A nanobody against an actinomycete ABC transporter

The surface this nanobody covers is mostly beta strand, bordered by loops and a short stretch of helix. It is rich in aspartate and glutamate, with aromatic and aliphatic side chains among them.

Target sequence: MQYLLVLQWSVASDSDFDELIALENALEESLDESSDLDGHDIGPTEMNIFIYTDRPTESFLAAQGAAATWSRWPEVRAAYRSIGGETYTPVWPPNLRDFSIE

Starting nanobody: QVQLQESGGGLVQAGGSLRLSCAASGSVFNIVNSGWYRQAPGKEREFVAGINYRGRTRYADSVKGRFTISRDNAKNTVYLQMNSLKPEDTAVYYCAVIKRPPGPTRRSRDSDTLYWGQGTQVTVSS

Backbone model:
């Protein structure tokens, strides 16, 4: 696995954490062999799911398919970087320019 | 620093078996992902099998049911058992690990480092 794919959402309430964990569990069961779900973090204003992958765009599309019915999926910000790298490459939404983790 | 040493490659007849080993040495704490990749002449390096720190295994479709990845944490060694080998399995096999050094809880992945072994040749004759 040469890349870290990050799926990021804003945090609005404590119920967001339960929904993130439920999504993480769903992804663990449905992502294919090219993706290794590493875990999540939850900060004051954002929450993240972390996926190791050799194919970040394919892993994102698979995650989108697995989370298609989740009401907050459309709010996702996604980007990836090389393991050991510092520069994120935006994946979603199409106009995403800058990406960072707080 | 982590050093990876692969062993167990060689020449084998189709239908045969080999067991690859990848011994990790140096600063080997907090290896969170280990895997095997392979590269045949004229092809890109491809994923073969992986095992994460929780013990979940993953396999490329081309090797499912024939290859088994395993780990011995006491020896810091990852294995690839290759059964029912085919000529198309001929490649240089590389071990890779991701190490997560200790760091701030929320940003620990910033320090992840990917290490590669030097590779071991596997040749499957028909």
């Amino acid at each position: 696995m040469q890349y870290l794919l990050v799926l990021q959402w804003s945090v609005a309430s404590d119920s967001d954490f339960d929904e993130l964990i439920a999504l993480e569990n769903a992804l663990e069961e449905s992502l294919d062999e090219s993706s290794d779900l590493d875990g999540h973090d939850i900060g004051p204003t954002e929450m993240n799911i972390f996926i190791y992958t050799d194919r970040p765009t394919e892993s994102f599309l698979a995650a989108q398919g697995a989370a298609a019915t989740w009401s907050r999926w459309p709010e996702v910000r996604a980007a990836y970087r090389s393991i050991g790298g510092e520069t994120y490459t935006p994946v979603w939404p199409p106009n995403l320019r800058d990406f960072s983790i707080e | 620093q982590v050093q990876l040493q692969e062993s167990g490659g060689g020449l084998v007849q189709a239908g045969g078996s080999l067991r690859l080993s990848c011994a990790a040495s140096g600063s080997v704490f907090n290896i969170v992902n280990s895997g095997w990749y392979r590269q045949a002449p004229g092809k890109e390096r491809e994923f073969v099998a992986g095992i994460n720190y929780r013990g979940r295994t993953r396999y490329a479709d081309s090797v499912k049911g024939r290859f088994t990845i395993s780990r011995d944490n006491a020896k810091n060694t990852v294995y690839l058992q290759m059964n029912s080998l085919k000529p198309e399995d001929t490649a240089v096999y590389y071990c890779a690990v991701i190490k997560r050094p200790p760091g701030p809880t929320r940003r620990s992945r910033d320090s992840d480092t990917l290490y590669w072994g030097q590779g071991t040749q596997v040749t499957v004759s028909s």

Residues are numbered sequentially along each chain, not by an antibody scheme. All structures and binding changes here are computational predictions, not observations. Each variant is built on the running best and compared with it.

The binder's Asp112, in CDR3, hydrogen-bonds to target Tyr52 and pairs backbones with target Gly84. Might the D112N variant be expected to bind more poorly? Prediction: yes, far more poorly. The model cannot place it reliably. Asparagine is nearly the same size, so the carboxylate itself probably matters.

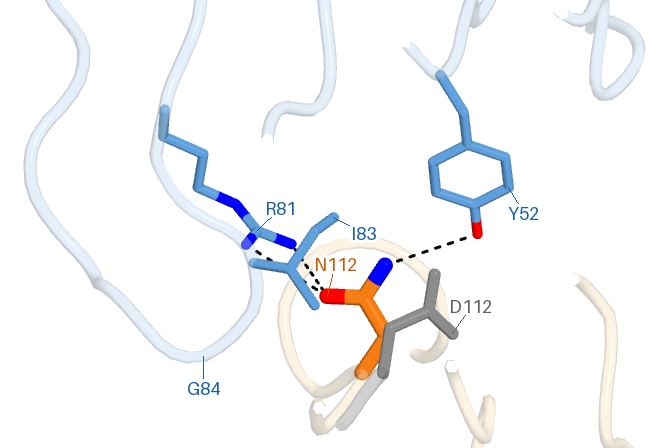
D112N near target Tyr52, Arg81, Ile83 and Gly84, with the old side chain gray, the new one orange and target residues blue. Only one of the repeated predictions is pictured each time, with dashes for its possible hydrogen bonds; a bond that most other predictions lack is treated as absent in the text.

Ile98, also in CDR3, rests against the target's Met1, Tyr52 and Ile83. How does I98A change binding? Prediction: it erodes binding severely. No dependable arrangement emerges, perhaps because alanine leaves a hollow in this hydrophobic cluster.

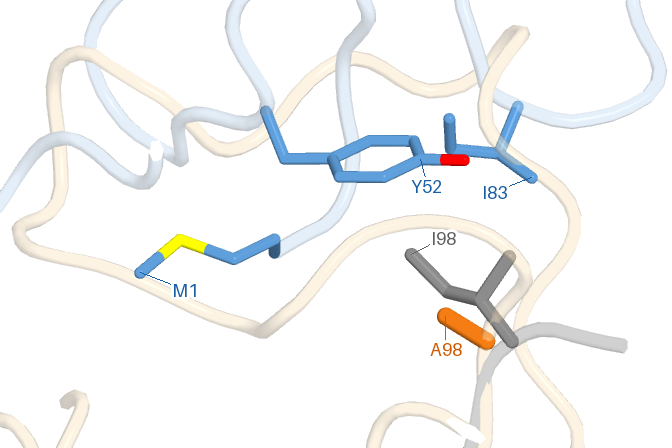
I98A overlaid on the earlier pose, with target Met1, Tyr52 and Ile83.

Arg107 in CDR3 lies against target Ile101 and hydrogen-bonds to its backbone, while Asp112 holds target Tyr52 and Gly84. Is R107I with D112M harmful or helpful? Prediction: very harmful, apparently. The binding mode becomes uncertain. Both mutations remove polar groups, and their effects cannot be separated.

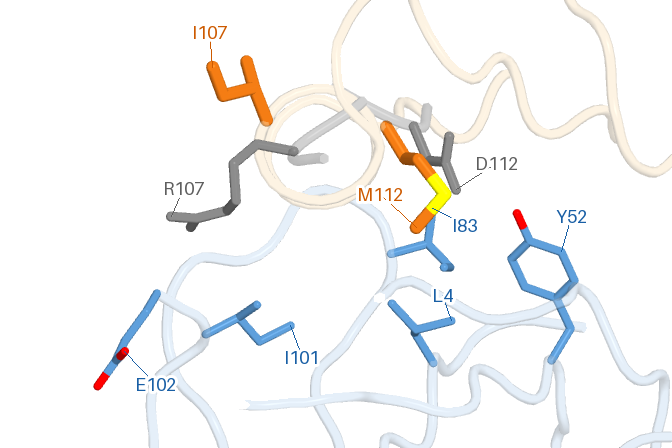
R107I and D112M with target Leu4, Tyr52, Ile83, Ile101 and Glu102.

Arg109 in CDR3 touches target Leu4 and Phe50, forms a salt bridge with Asp38 and bonds through its backbone to Arg81. Could R109K cost the binder some grip? Prediction: yes, the grip loosens. Lysine keeps no lasting contact, and CDR2 loses two hydrogen bonds. Positive charge alone seems insufficient here.

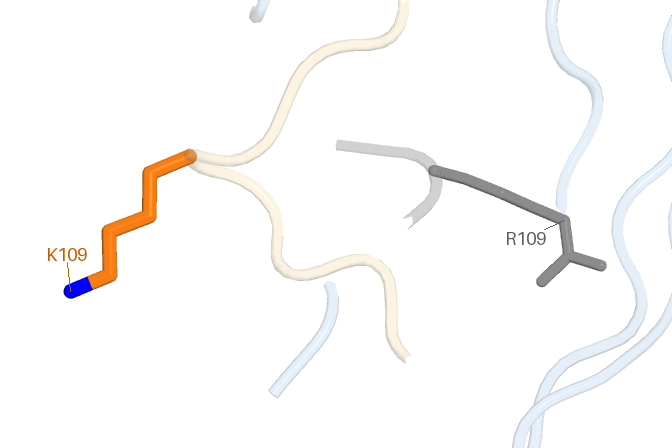
R109K, with the earlier binder overlaid on the new pose and no target residue close enough to draw.

Should R107Y, which replaces the arginine bonded to target Ile101, be expected to weaken binding? Prediction: yes, greatly. The model finds no convincing fit. A rigid ring may be unable to reach the backbone as arginine does.

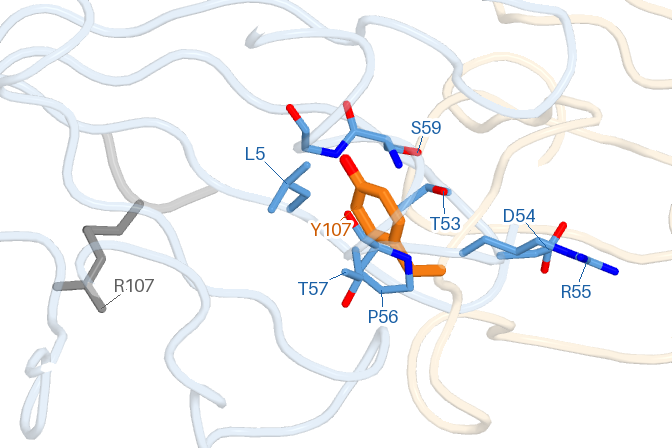
R107Y overlaid on the earlier pose, with target residues including Leu5, Asp54, Arg55 and Phe60.

What does R107P, at the same contact with target Ile101, do to binding? Prediction: it erodes binding. Proline only grazes Ile101, and binder Arg109 loses its backbone bond to target Arg81. Arginine's hydrogen bond is probably missed, though the contacts do not explain why proline costs less than tyrosine.

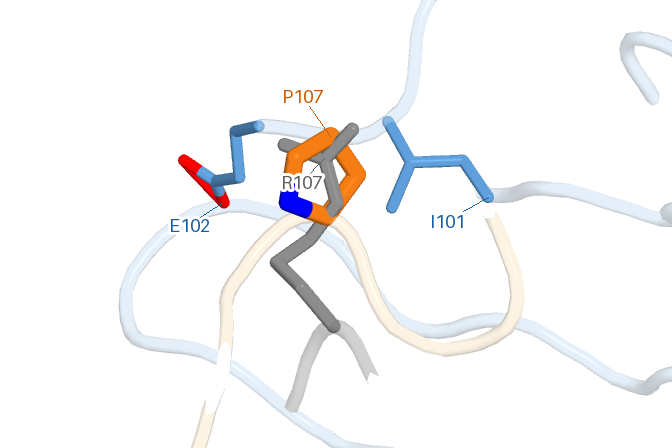
R107P beside target Ile101 and Glu102.

Arg58 in CDR2 lies along the target's Glu33, Ser35 and Asp36, forming a salt bridge with the last. Does R58S help or harm? Prediction: it does great harm. The binder's placement becomes unreliable, plausibly because serine is too short and lacks the charge for this acidic stretch.

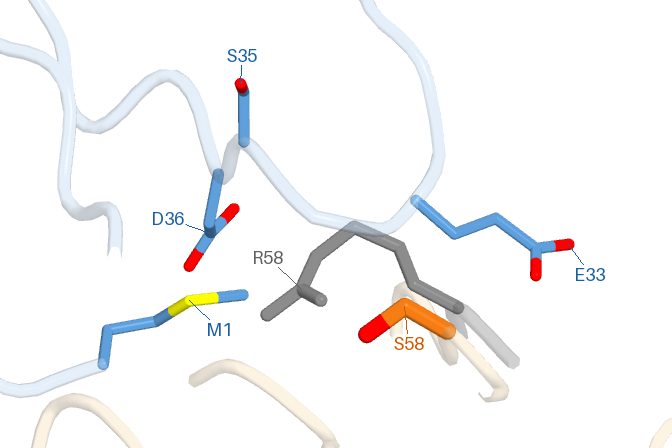
R58S with target Met1, Glu33, Ser35 and Asp36.

Could R58W, putting a large ring against those same target residues, loosen the hold? Prediction: yes, drastically. The binder adopts a different pose, in which tryptophan has no stable contact. Bulk evidently does not substitute for arginine's polar tip.

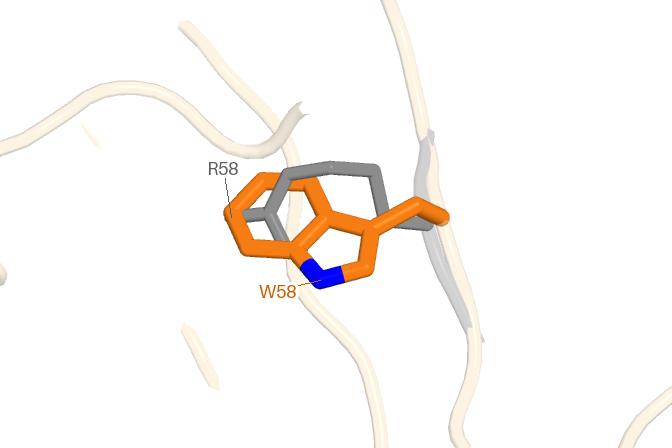
R58W, with the earlier binder overlaid on the new pose and no target residue within drawing range.

Asn52 in CDR2 sits against target Asp36 and hydrogen-bonds to it, while Thr113 in CDR3 only brushes target Ile83. Might N52I with T113W bind more poorly? Prediction: yes, much poorer binding is expected. No trustworthy pose results. The lost hydrogen bond, the added bulk or both could be responsible.

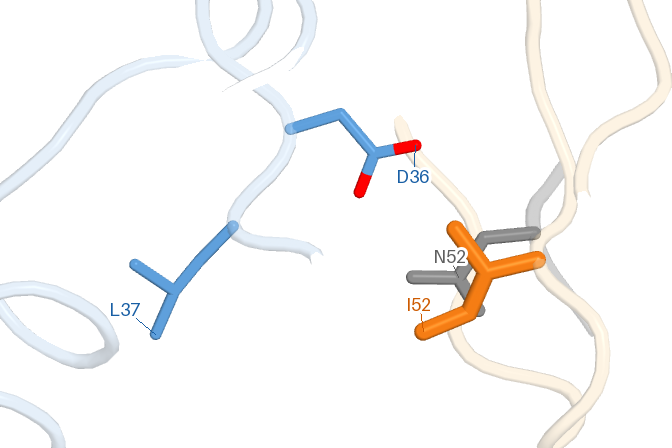
N52I beside target Asp36 and Leu37.

Arg100 in CDR3 forms a salt bridge with target Asp38 and a hydrogen bond with target Tyr52. How does R100M affect binding? Prediction: it weakens binding sharply. The complex is left ill defined, probably because methionine offers length without charge or a hydrogen-bond donor.

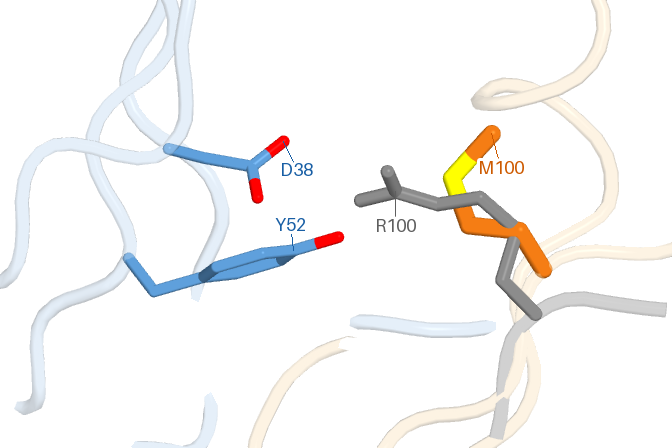
R100M with target Asp38 and Tyr52.

Arg56 in CDR2 holds target Glu28, on the helix, through packing, a salt bridge and a bond to its backbone. Is R56M harmful or helpful? Prediction: harmful, apparently. Methionine keeps only the packing, and binder Asp61 ends up near the like-charged target Glu33. The missing polar contacts are the likely cost.

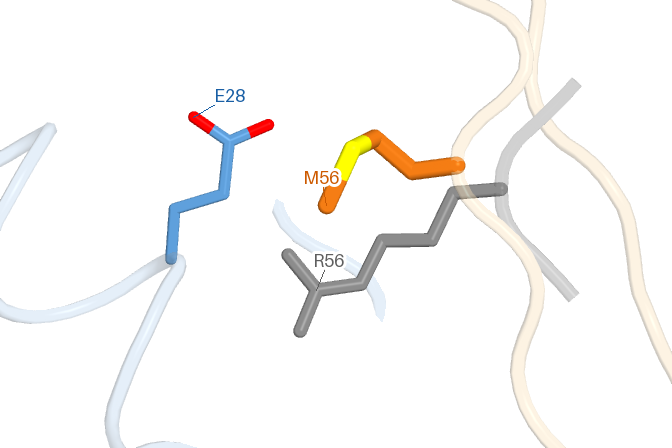
R56M beside target Glu28.

Binder Asn52 bonds to target Asp36, and its neighbor Tyr53 skims target Asp38. Could N52S with Y53F cost some grip? Prediction: yes, the grip slackens. Serine hardly reaches Asp36, phenylalanine makes no persistent contact, and binder Arg54 loses its bonds to the backbone of target Leu37 and Asp38. The pair may unsettle CDR2.

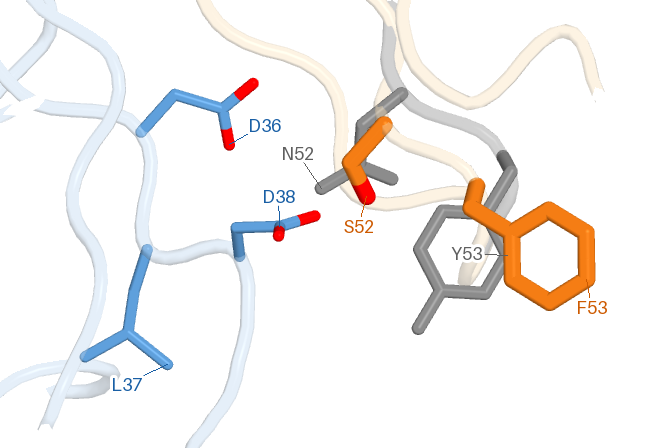
N52S and Y53F with target Asp36, Leu37 and Asp38.

Asn33 in CDR1 hydrogen-bonds to target Asp36, and Thr57 in CDR2 has a glancing contact with target Glu33. Might N33L with T57I be expected to bind more poorly? Prediction: no, it should bind better. Leucine nestles against target Met1 and Asp36, while isoleucine has no regular partner. Binder Arg106 gains contacts with target Glu102, though Arg100 loses its bond to target Tyr52. Extra hydrophobic packing is a plausible reason, but neither mutation is tested alone. Both are carried into the new running best.

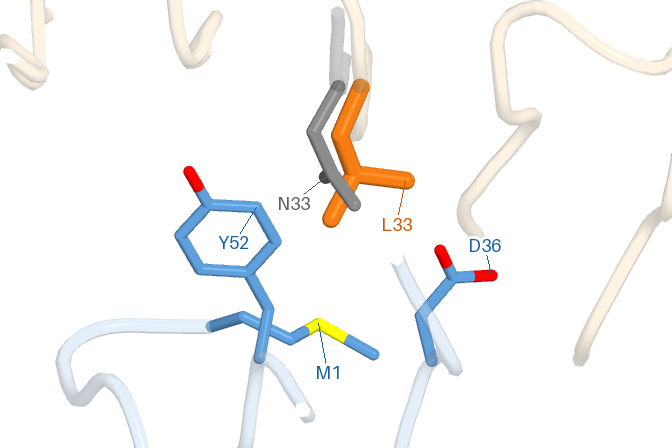
N33L with target Met1, Asp36 and Tyr52.

In this design, binder Arg109 pairs with target Asp38, leans on Phe50 and bonds through its backbone to Arg81. How does R109Y change binding? Prediction: it boosts binding. Tyrosine packs against the target's Leu4, Asp38, Phe50 and Tyr52, hydrogen-bonds to Asp38 and keeps the Arg81 bond. The site seems to suit a flat group with a hydrogen-bond donor, which arginine and tyrosine have and lysine lacks. R109Y joins the running best.

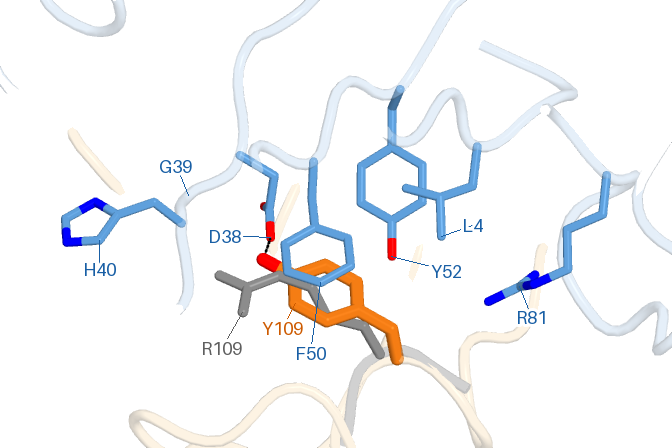
R109Y among target Leu4, Asp38, Phe50, Tyr52 and Arg81.

Lys99 in CDR3 has no sustained contact with the target. Does K99W harm or help? Prediction: neither, apparently. Tryptophan finds no partner either, which probably explains the tolerance despite some shifted contacts nearby. The running best keeps lysine.

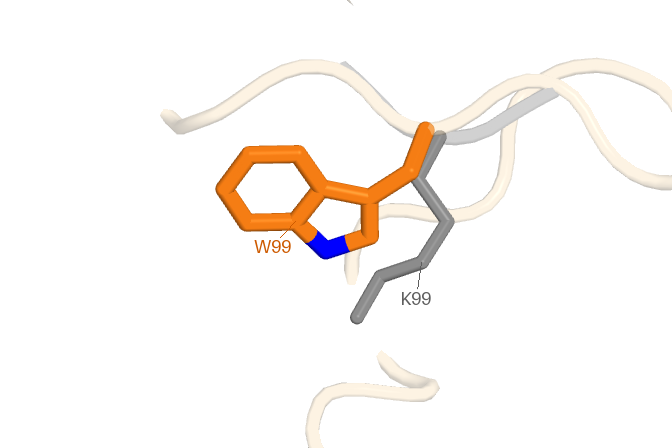
K99W, with no target residue near enough to show.

Binder Arg58 now bonds to the backbone of target Leu31, Asp32 and Ser35. Binder Asp112 contacts target Tyr52, Ile83 and Gly84 and forms a salt bridge with Arg81. Could R58Q with D112T weaken the grip? Prediction: yes, severely. The model settles on no clear pose. Blame cannot be divided, but both positions have already suffered from losing their charged side chains.

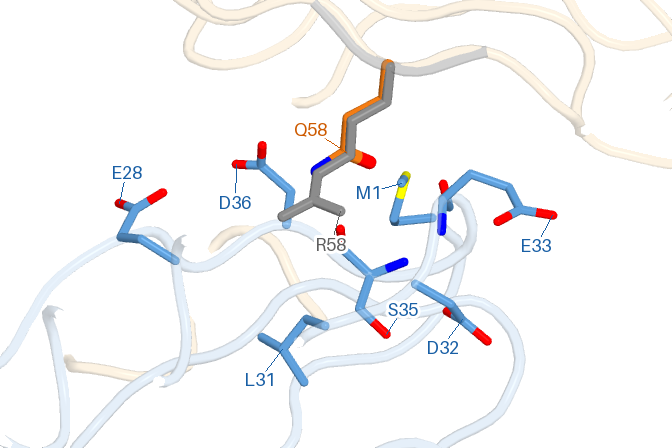
R58Q overlaid on the earlier pose, with target residues including Leu31, Asp32, Glu33 and Ser35.

Leu114 in CDR3 rests on target Gln2 and Ile83. Might L114I bind more poorly? Prediction: yes, poorer binding is expected. Isoleucine keeps Ile83 but loses Gln2, suggesting that branching nearer the backbone fits less well.

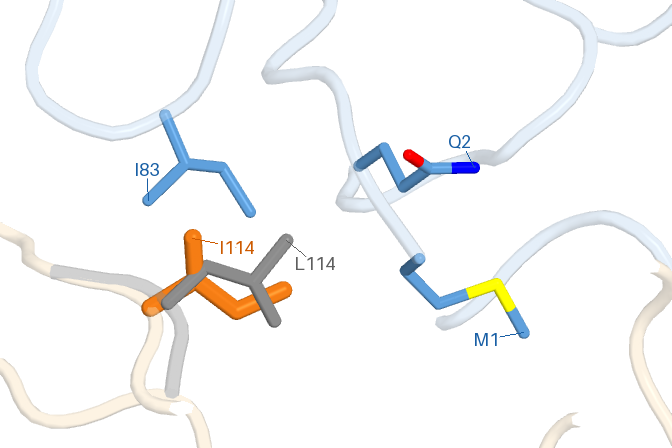
L114I with target Met1, Gln2 and Ile83.

Tyr53 in CDR2 now bonds to the backbone of target Asp38. Arg106 in CDR3 forms a salt bridge with target Asp41, touches Ile101 and bonds to the backbone of Glu102. What does Y53R with R106S do to binding? Prediction: it erodes binding. Arg53 keeps the backbone bond, and Ser106 hydrogen-bonds to Asp41 and touches target Phe50 and Ile101. The salt bridge and Glu102 contacts vanish, as do two bonds from binder Arg58. These losses may explain the decline, though either mutation could contribute.

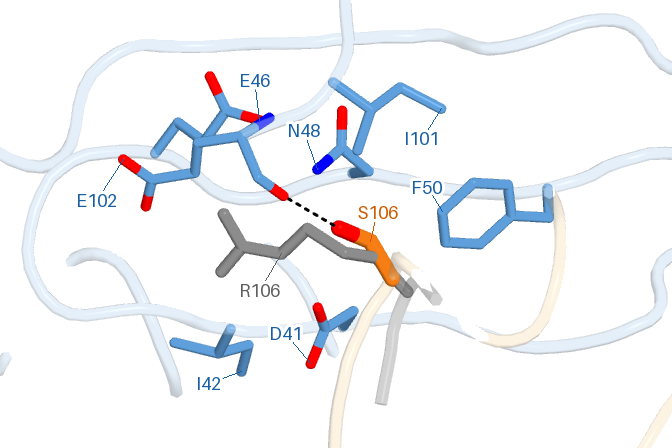
R106S with target residues including Asp41, Phe50, Ile101 and Glu102.

Tyr59 in CDR2 lightly touches target Glu33, while Tyr109 lies against target Leu4, Asp38, Phe50 and Tyr52. Is Y59F with Y109N harmful or helpful? Prediction: very harmful, apparently. Phe59 retains its light touch, but Asn109 has no durable contact. Asparagine is probably too short to span the site, although the pairing leaves that unproven.

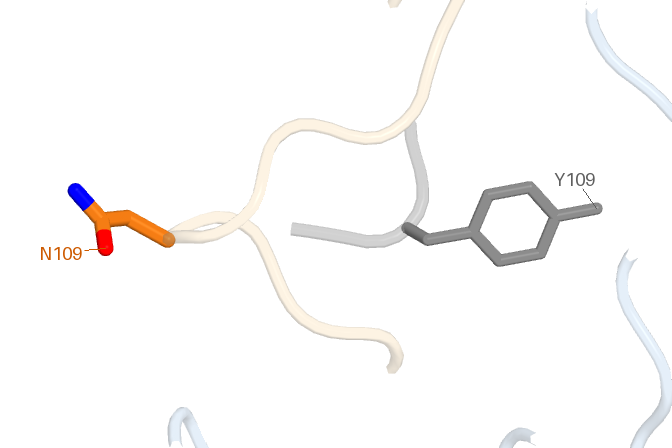
Y109N, with the earlier binder overlaid on the new pose and no target residue close enough to draw.

The best design overall carries N33L, T57I and R109Y. It is predicted to bind far better than the starting nanobody, with a confidently modelled interface.

Final nanobody: QVQLQESGGGLVQAGGSLRLSCAASGSVFNIVLSGWYRQAPGKEREFVAGINYRGRIRYADSVKGRFTISRDNAKNTVYLQMNSLKPEDTAVYYCAVIKRPPGPTRRSYDSDTLYWGQGTQVTVSS

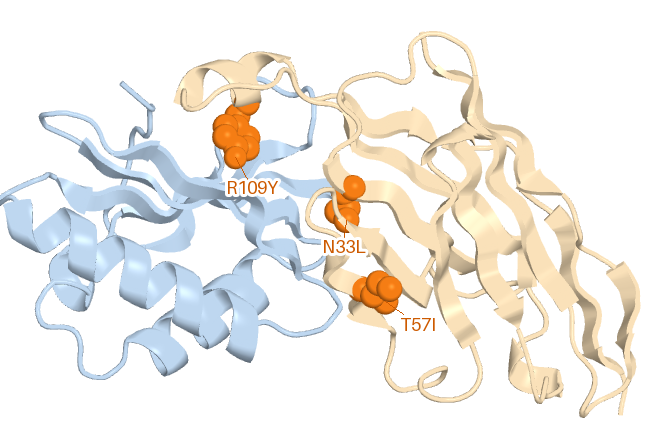
The final complex, with the target pale blue, the binder pale orange and the mutated side chains as orange spheres.

For this target, the predictions favor a binder that meets the acidic surface with arginines and covers the hydrophobic patches closely. Binder Arg56 and Arg58 serve the target stretch from Glu28 to Asp36, Arg100 pairs with target Asp38, and Arg107 reaches the backbone of target Ile101. Asn52, Tyr53 and Arg106 also look worth keeping, though they are only changed in pairs. Binder position 112 favors aspartate, facing target Tyr52, Arg81 and Gly84.

For packing, the predictions favor binder Ile98 and Leu114 around target Ile83, Tyr109 against target Phe50 and Tyr52, and, less certainly, Leu33 against target Met1. Binder position 99 tolerates a large change. They argue against neutralizing charged contacts without adding packing, shrinking the hydrophobic ones, and assuming that similar side chains are interchangeable: D112N, R109K and L114I are all expected to weaken binding.